# A nanobody against a staphylococcal ArsR/SmtB regulator

The only tryptophan in the target, an ArsR/SmtB family metalloregulator transcription factor from Staphylococcus, sat on a strand facing the nanobody. The structures and binding calls described here were all predicted, and none was measured.

Target sequence: MYYMYEDFADNILLIGHKTRLTMLIELSSGISLPAGELAKLAGVKPQTASEHLSKLVEANLISVNTWGRHRYYKIDNDKVVDAINALSVISPPMSSKSLKETTKKEKLSY

Starting nanobody (VHH): EVQLVESGGGVVQPGGSLRLSCAASGFTYSDAPSYWYRQAAGIERELIARIEEDGSIKLVDSVKGRFTISRDNSENTMYLQMNSLRAEDTGLYYCAKIYLPDSGDSELIWGQGTLVTVSS

Computed backbone of the complex, before any changes:
Amino acid sequence: MYYMYEDFADNILLIGHKTRLTMLIELSSGISLPAGELAKLAGVKPQTASEHLSKLVEANLISVNTWGRHRYYKIDNDKVVDAINALSVISPPMSSKSLKETTKKEKLSY
Amino acid sequence: EVQLVESGGGVVQPGGSLRLSCAASGFTYSDAPSYWYRQAAGIERELIARIEEDGSIKLVDSVKGRFTISRDNSENTMYLQMNSLRAEDTGLYYCAKIYLPDSGDSELIWGQGTLVTVSS
């Protein structure tokens, strides 16, 4: 049973890291962001962000676009967006930030 | 020196139309993605539309079929055409763009916002 779910388990471990989850949440709106912006949002150094982003790209959870020396990242797969949104519902933002602003983000589509 | 300036907001009746503009200065609307966000009172800013590097567009379901995003590189301006406006479209509208300088780091640039009010 567990070997049938090895890729699923690997993806869960990737998503479950606080830095990578923060980046995935920010990208789940449909925005593309450079590594530097994702580093700021996750509260890590740019090199650390790049290492995490590489892992997410290798796992096909995000994609990278290149323009000259610049790279920016997005979630192309709507199923990844759906998974992130479902996880956020399980642990809703009931912190002091705002209870009345628990509106889920809409997905971008063609 | 780099900035985005939104314009075109105003008061409009339900069912009406507005065209928002987002003029760039200090850089060009080149191949990187650009975005429109909106923020209703008491709610976090939400992404509603984007235009990709290749010119393809994506919109959230609540505005699909009513809004269109476009850009005019000769005028260095991005647009949001809003048709069939509803009361729930009321809010502050922001543009954003990934800025890719010749030297230095890429970053996300934001405009100041333009207010859209849909009321009878």

Numbering runs sequentially along each chain, without an antibody scheme. Every change was made in the binder, and each design was built on and compared with the reference, the best design up to that point.

## CDR2 and the CDR3 loop

The first design combined L59Y in CDR2 with E107K in CDR3. L59 had shared a backbone hydrogen bond with target S109, and E107 had grazed target P34 and E37. Predicted binding went up, and this became the reference. Y59 held no steady contact, and K107 stayed marginal. Binder E53 gained a salt bridge to target K74, while binder P101 lost a backbone bond to target R69. Lysine may suit the acidic E37 better, but neither change was isolated.

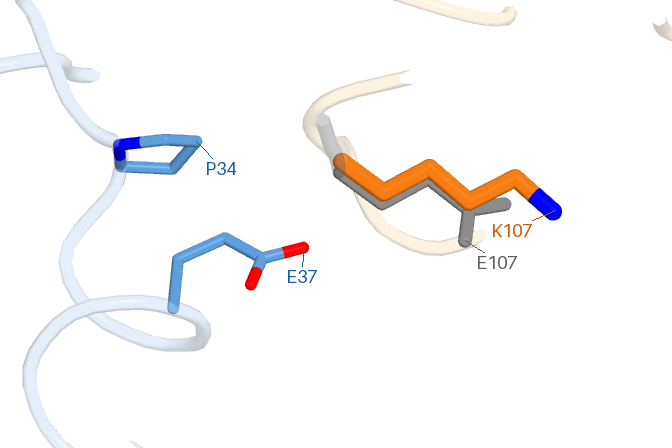
E107K near target P34 and E37, with the old side chain gray, the new one orange and target residues blue. The close-ups each come from a single predicted structure, whose polar contacts are dashed; the text counts only contacts that most of the models share.

P101Y replaced a CDR3 proline that lay against target H70 and hydrogen-bonded to it through the backbone. This form was predicted to perform far worse than the reference. No reliable pose emerged, perhaps because the loop depends on proline's rigidity.

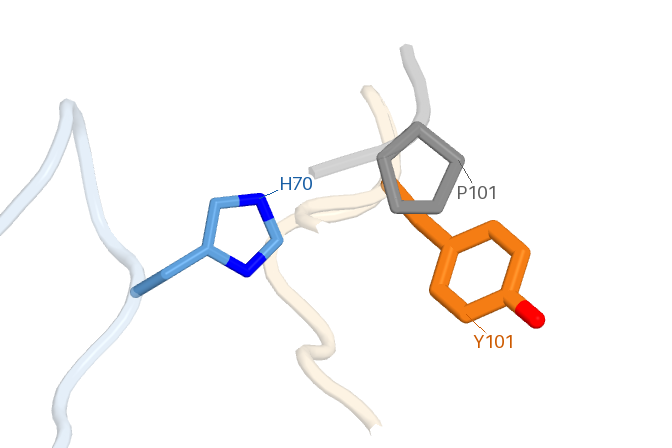
P101Y beside target H70.

S103G and K107E altered CDR3 residues that brushed target R69 and target P34 and E37, respectively. The computed call was weaker binding. G103 still brushed R69, while E107 put a negative charge near E37. Repulsion or a floppier loop could have been responsible.

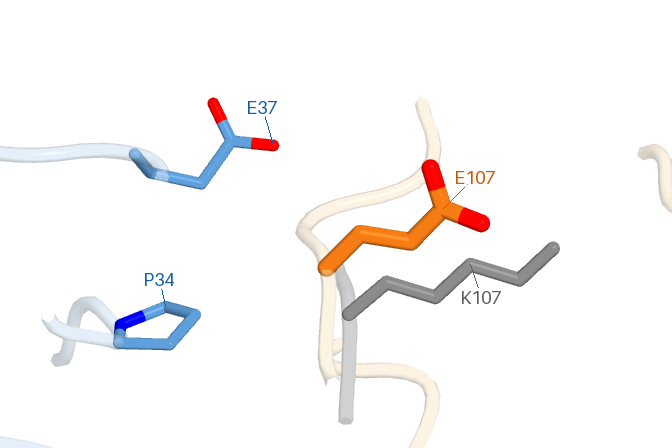
K107E with target P34 and E37.

K107E was next paired with E53D in CDR2, where E53 had engaged target N65, Y72 and K74. Predicted binding was flat. D53 kept those partners and added a hydrogen bond to Y72. E107 again sat near target E37, suggesting that any repulsion was modest or offset.

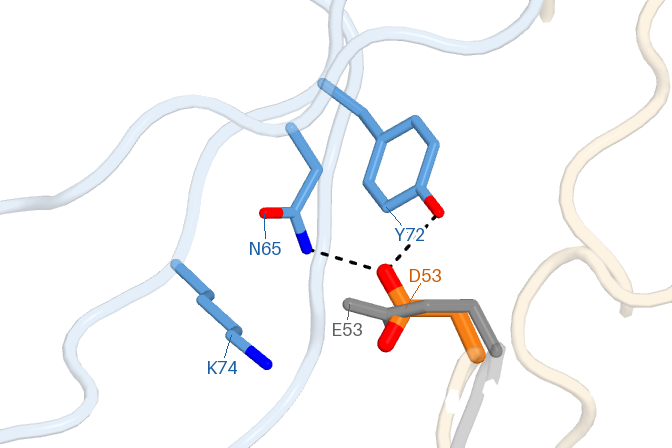
E53D among target N65, Y72 and K74.

## CDR1 and the target's loop and strands

D31I and Y35L came together in CDR1. D31 had rested on target W67, while Y35 had packed against target I31 and hydrogen-bonded to the backbone of target S32. The modelled design performed worse than the reference. The new isoleucine still met W67, but L35 had no lasting contact, and binder L108 left target L33. New hydrogen bonds from binder R50 and P101 did not compensate. Losing tyrosine's reach and hydroxyl was a plausible cause, though not isolated.

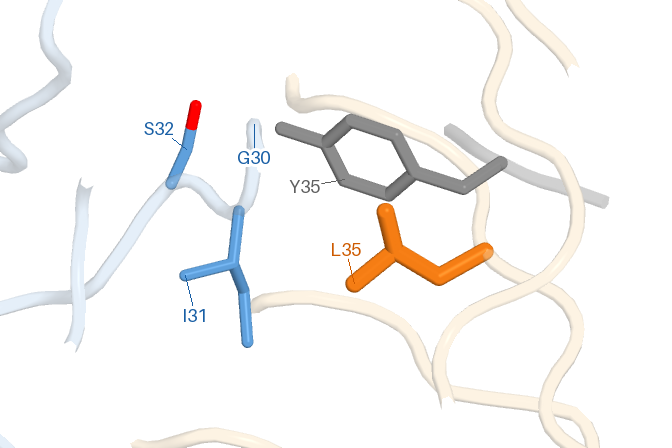
Y35L facing target G30, I31 and S32.

P33V changed the CDR1 proline lying against target Y72. Binding was predicted to weaken. Valine still met Y72, but binder E53 lost its salt bridge to target K74 and binder S106 left target P34. Proline probably helped position the wider interface.

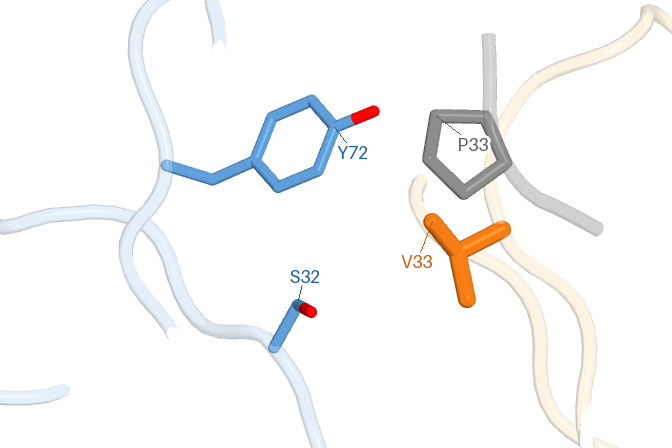
P33V beside target S32 and Y72.

D31E lengthened the acid resting on target W67. The prediction was for essentially level binding. E31 kept that contact, while binder E53 gained packing with target N65 and binder P101 regained its bond to target R69. Either acid appeared to fit.

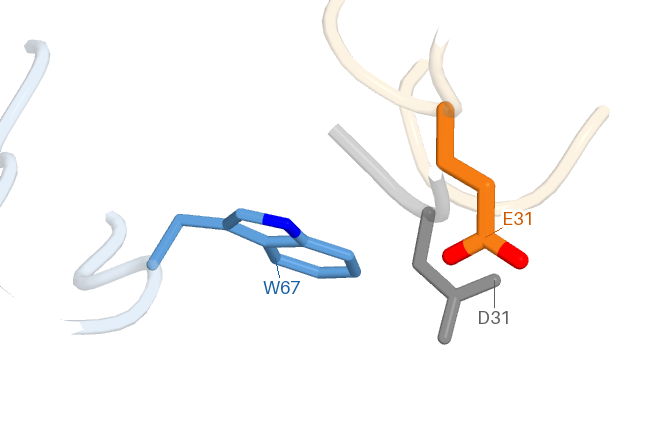
D31E against target W67.

Y35L, at the contact with target I31 and S32, returned alongside G104Y in CDR3, where the glycine backbone had bonded to target R69. This form fared far worse than the reference in prediction and could not be placed confidently. A bulky ring may have disrupted the loop, compounding any cost of losing Y35.

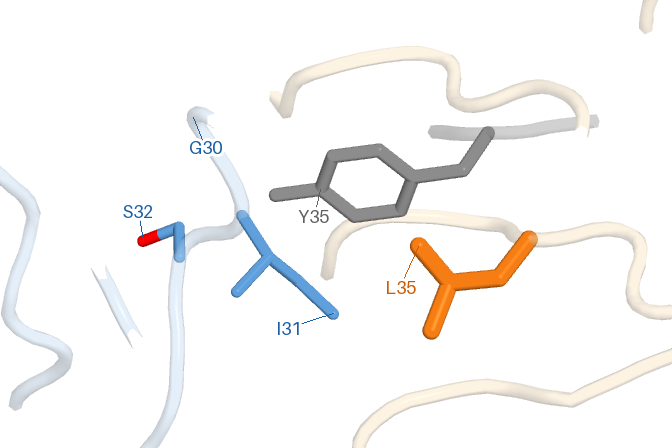
Y35L with target G30, I31 and S32.

## Around target Y72 and K74

L100F and L108D changed two CDR3 leucines. Binder L100 had packed against target W67 and H70, and binder L108 against target I31, L33 and E37, with a backbone bond to E37. Computed binding weakened greatly, leaving no trustworthy pose. Phenylalanine may have been too large, or aspartate unsuited to a greasy patch beside an acid.

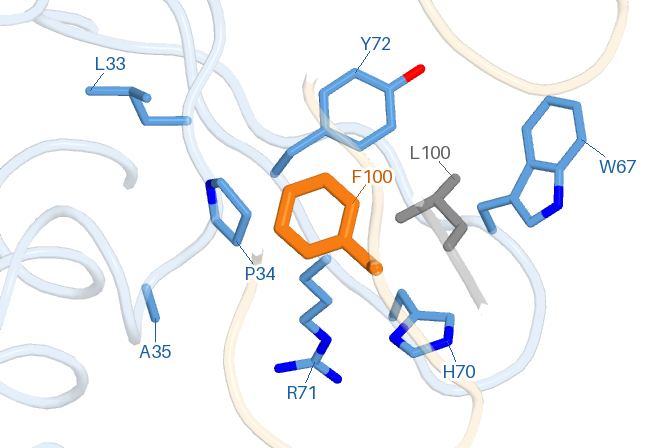
L100F laid onto the earlier design's pose, near target P34, W67, H70 and Y72.

E53D alone shortened the acid that met target N65, Y72 and K74. Predicted binding stayed about level. D53 gained a hydrogen bond to Y72 but lacked the K74 salt bridge, possibly an even trade. The reference kept E53.

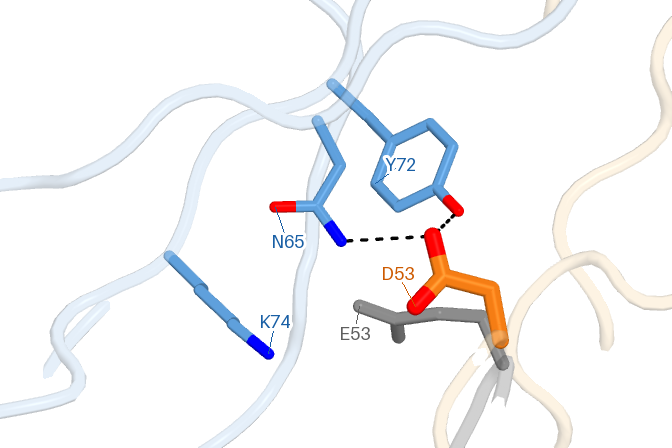
E53D beside target N65, Y72 and K74.

P33R put arginine in place of the proline on target Y72. It was expected to perform far worse than the reference. No dependable pose was found, and a long, charged side chain probably fitted this compact contact poorly.

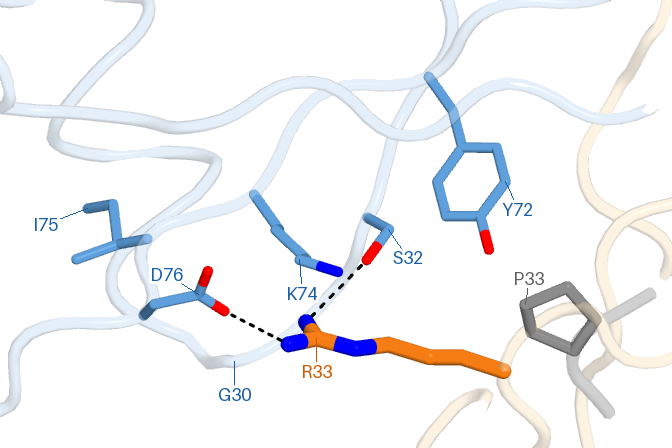
P33R near target S32, Y72 and K74.

Y35M and L108R changed two binder residues that both lay against target I31. The computed call was much weaker binding, with no settled placement. Methionine lacks tyrosine's hydroxyl and arginine brings charge to a largely nonpolar contact, so either could have contributed.

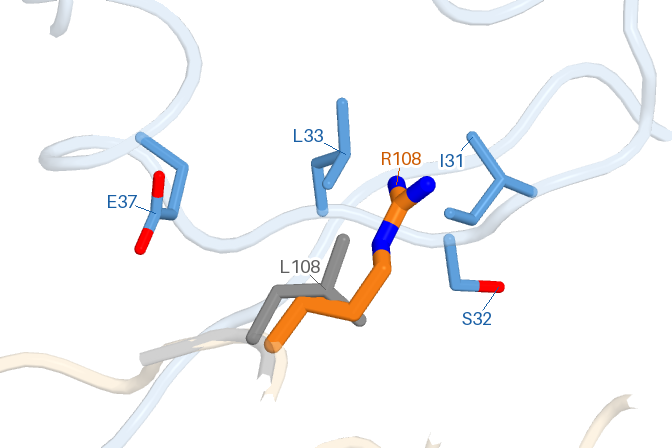
L108R laid onto the earlier design's pose, with target I31, S32, L33 and E37.

E52I replaced a CDR2 glutamate that formed a salt bridge with target K74. Predicted binding rose, and this became the reference. I52 had no steady partner, but binder K58 gained a salt bridge to target D78 and binder L100 reached target Y72. Binder I98 lost its packing with target S32, and binder E46 approached the like-charged target E106. With binder E53 already serving K74, the second acid may have been dispensable.

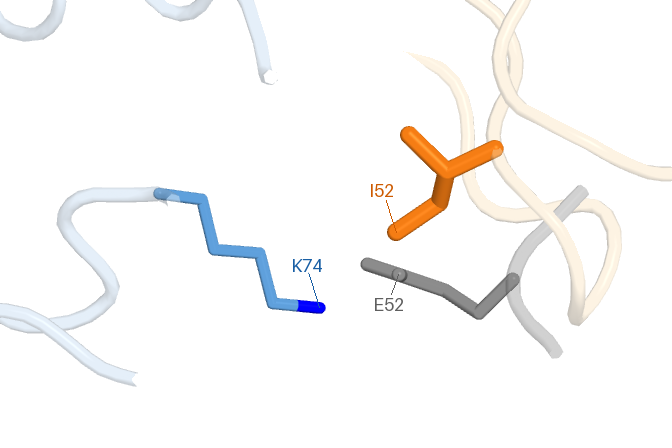
E52I near target K74.

## CDR3 and the flanking contacts

I98W and L100H were combined in CDR3. I98 had only skimmed target S32, L33, P34 and Y72, whereas L100 had nestled against target W67, H70 and Y72. The modelled form performed far worse than the reference and gave no reliable pose. Tryptophan's bulk or histidine's polarity could have spoiled the packing.

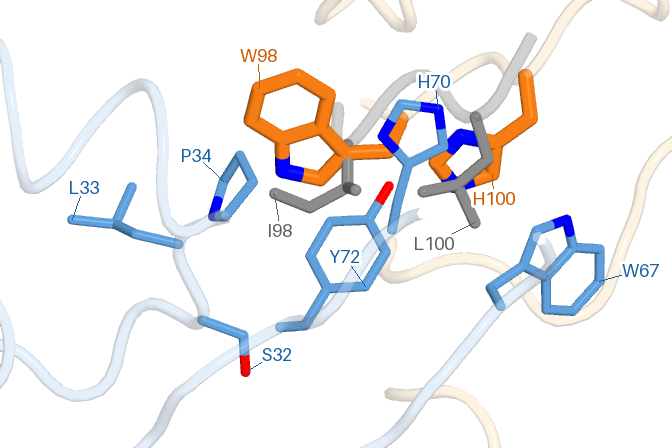
I98W and L100H among target S32, P34, W67, H70 and Y72.

P33N put a small polar residue at the proline's contact with target Y72. Binding was predicted to weaken sharply. N33 hydrogen-bonded to target S32, but neither it nor binder L100 packed against Y72 any longer. The new bond apparently could not replace proline's shape and packing.

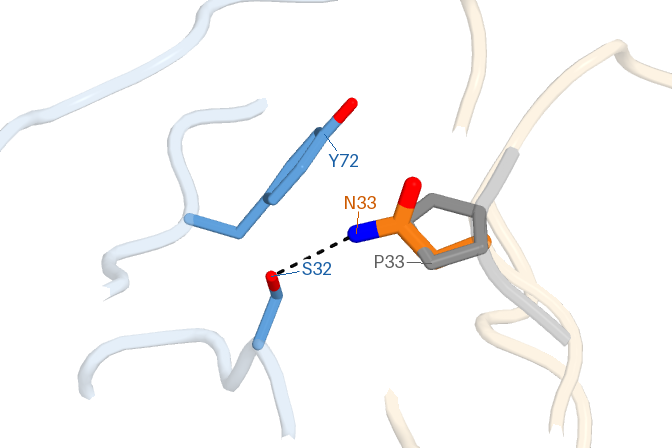
P33N with target S32 and Y72.

D102L and D105N removed two CDR3 acids. The D102 backbone had bonded to target R69, and D105 had grazed target H70. Predicted binding went up, and both changes entered the reference. L102 only brushed R69, N105 had no steady contact, and binder P101 lost its bond to R69. However, binder Y29 in CDR1 now packed against target W67 and Y72 and hydrogen-bonded to Y72. The benefit may therefore have been indirect, and neither change could be credited alone.

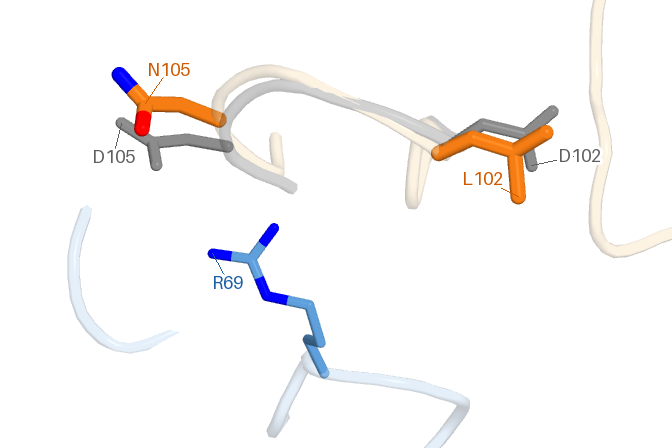
D102L and D105N with target R69.

P101L exchanged the proline on target H70 for leucine. In prediction, this form performed far below the reference. As with tyrosine, no credible pose resulted, suggesting that a hydrophobic side chain could not stand in for proline's backbone constraint.

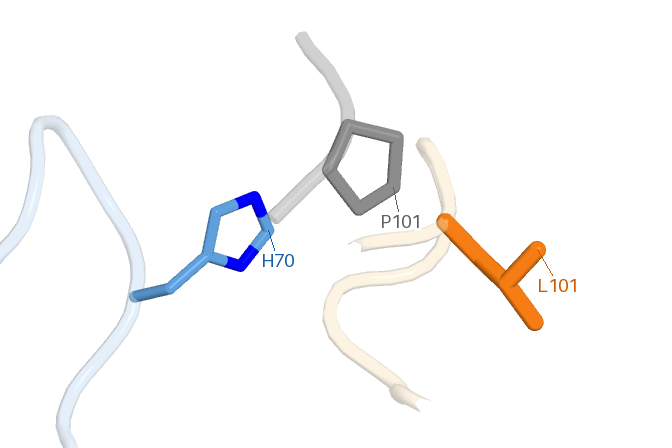
P101L beside target H70.

R50N and S56L were made in CDR2. R50 had bonded to the backbone of target G30 and leaned on target L108, while S56 had skimmed target Y110. Computed binding weakened. L56 packed against Y110, but N50 scarcely reached either former partner, and binder Y29 lost its contacts with target W67 and Y72. Asparagine may have been too short, although the changes were not separated.

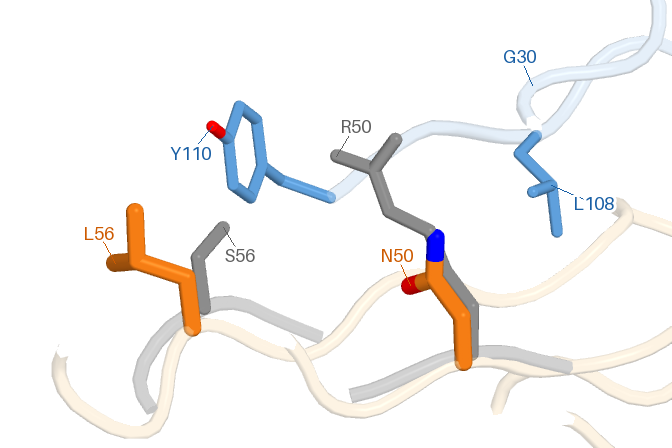
R50N and S56L near target G30, L108 and Y110.

G104L added a side chain to the CDR3 glycine that lightly touched target H70. Predicted binding fell steeply, and no convincing pose remained. Together with the design containing G104Y, this suggested a position with little room or a backbone shape that needs glycine.

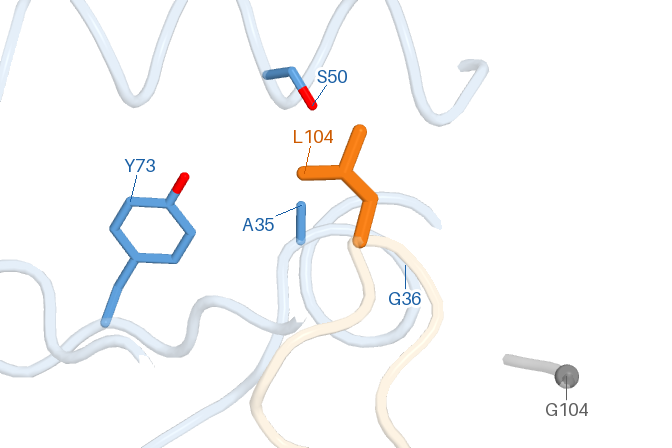
G104L laid onto the earlier design's pose, near target A35, G36, S50 and Y73.

## The whole interface

The best design carried E52I, L59Y, D102L, D105N and E107K. It was predicted to bind far better than the start, with a confidently modelled interface.

Final sequence: EVQLVESGGGVVQPGGSLRLSCAASGFTYSDAPSYWYRQAAGIERELIARIIEDGSIKYVDSVKGRFTISRDNSENTMYLQMNSLRAEDTGLYYCAKIYLPLSGNSKLIWGQGTLVTVSS

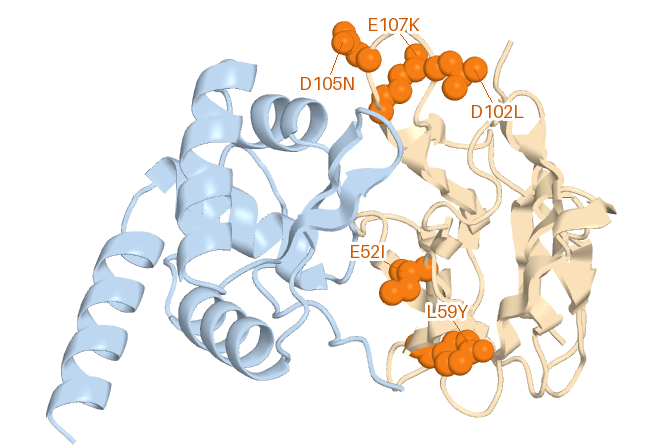
The final complex, with the target pale blue, the binder pale orange and side chains that differ from the start as orange spheres.

The predictions favored compact nonpolar binder residues against the target's W67, H70 and Y72: P33, I98, L100 and P101, joined by the ring of Y29. Along the target stretch from G30 to E37, they favored keeping binder Y35 and R50 for their reach and hydrogen bonds, and binder L108 for packing. The evidence for those three, and for I98 and L100, came only from paired changes. Either acid served at binder position 53, while binder K58, Y59, V60, S62 and K64 held the target's C-terminal tail.

The predictions disfavored replacing binder P33 or P101, enlarging G104, and designs that put a charge at binder position 108. Every design with better predicted binding had shed at least one acid, from binder position 52, 102, 105 or 107, while leaving the central packing residues in place.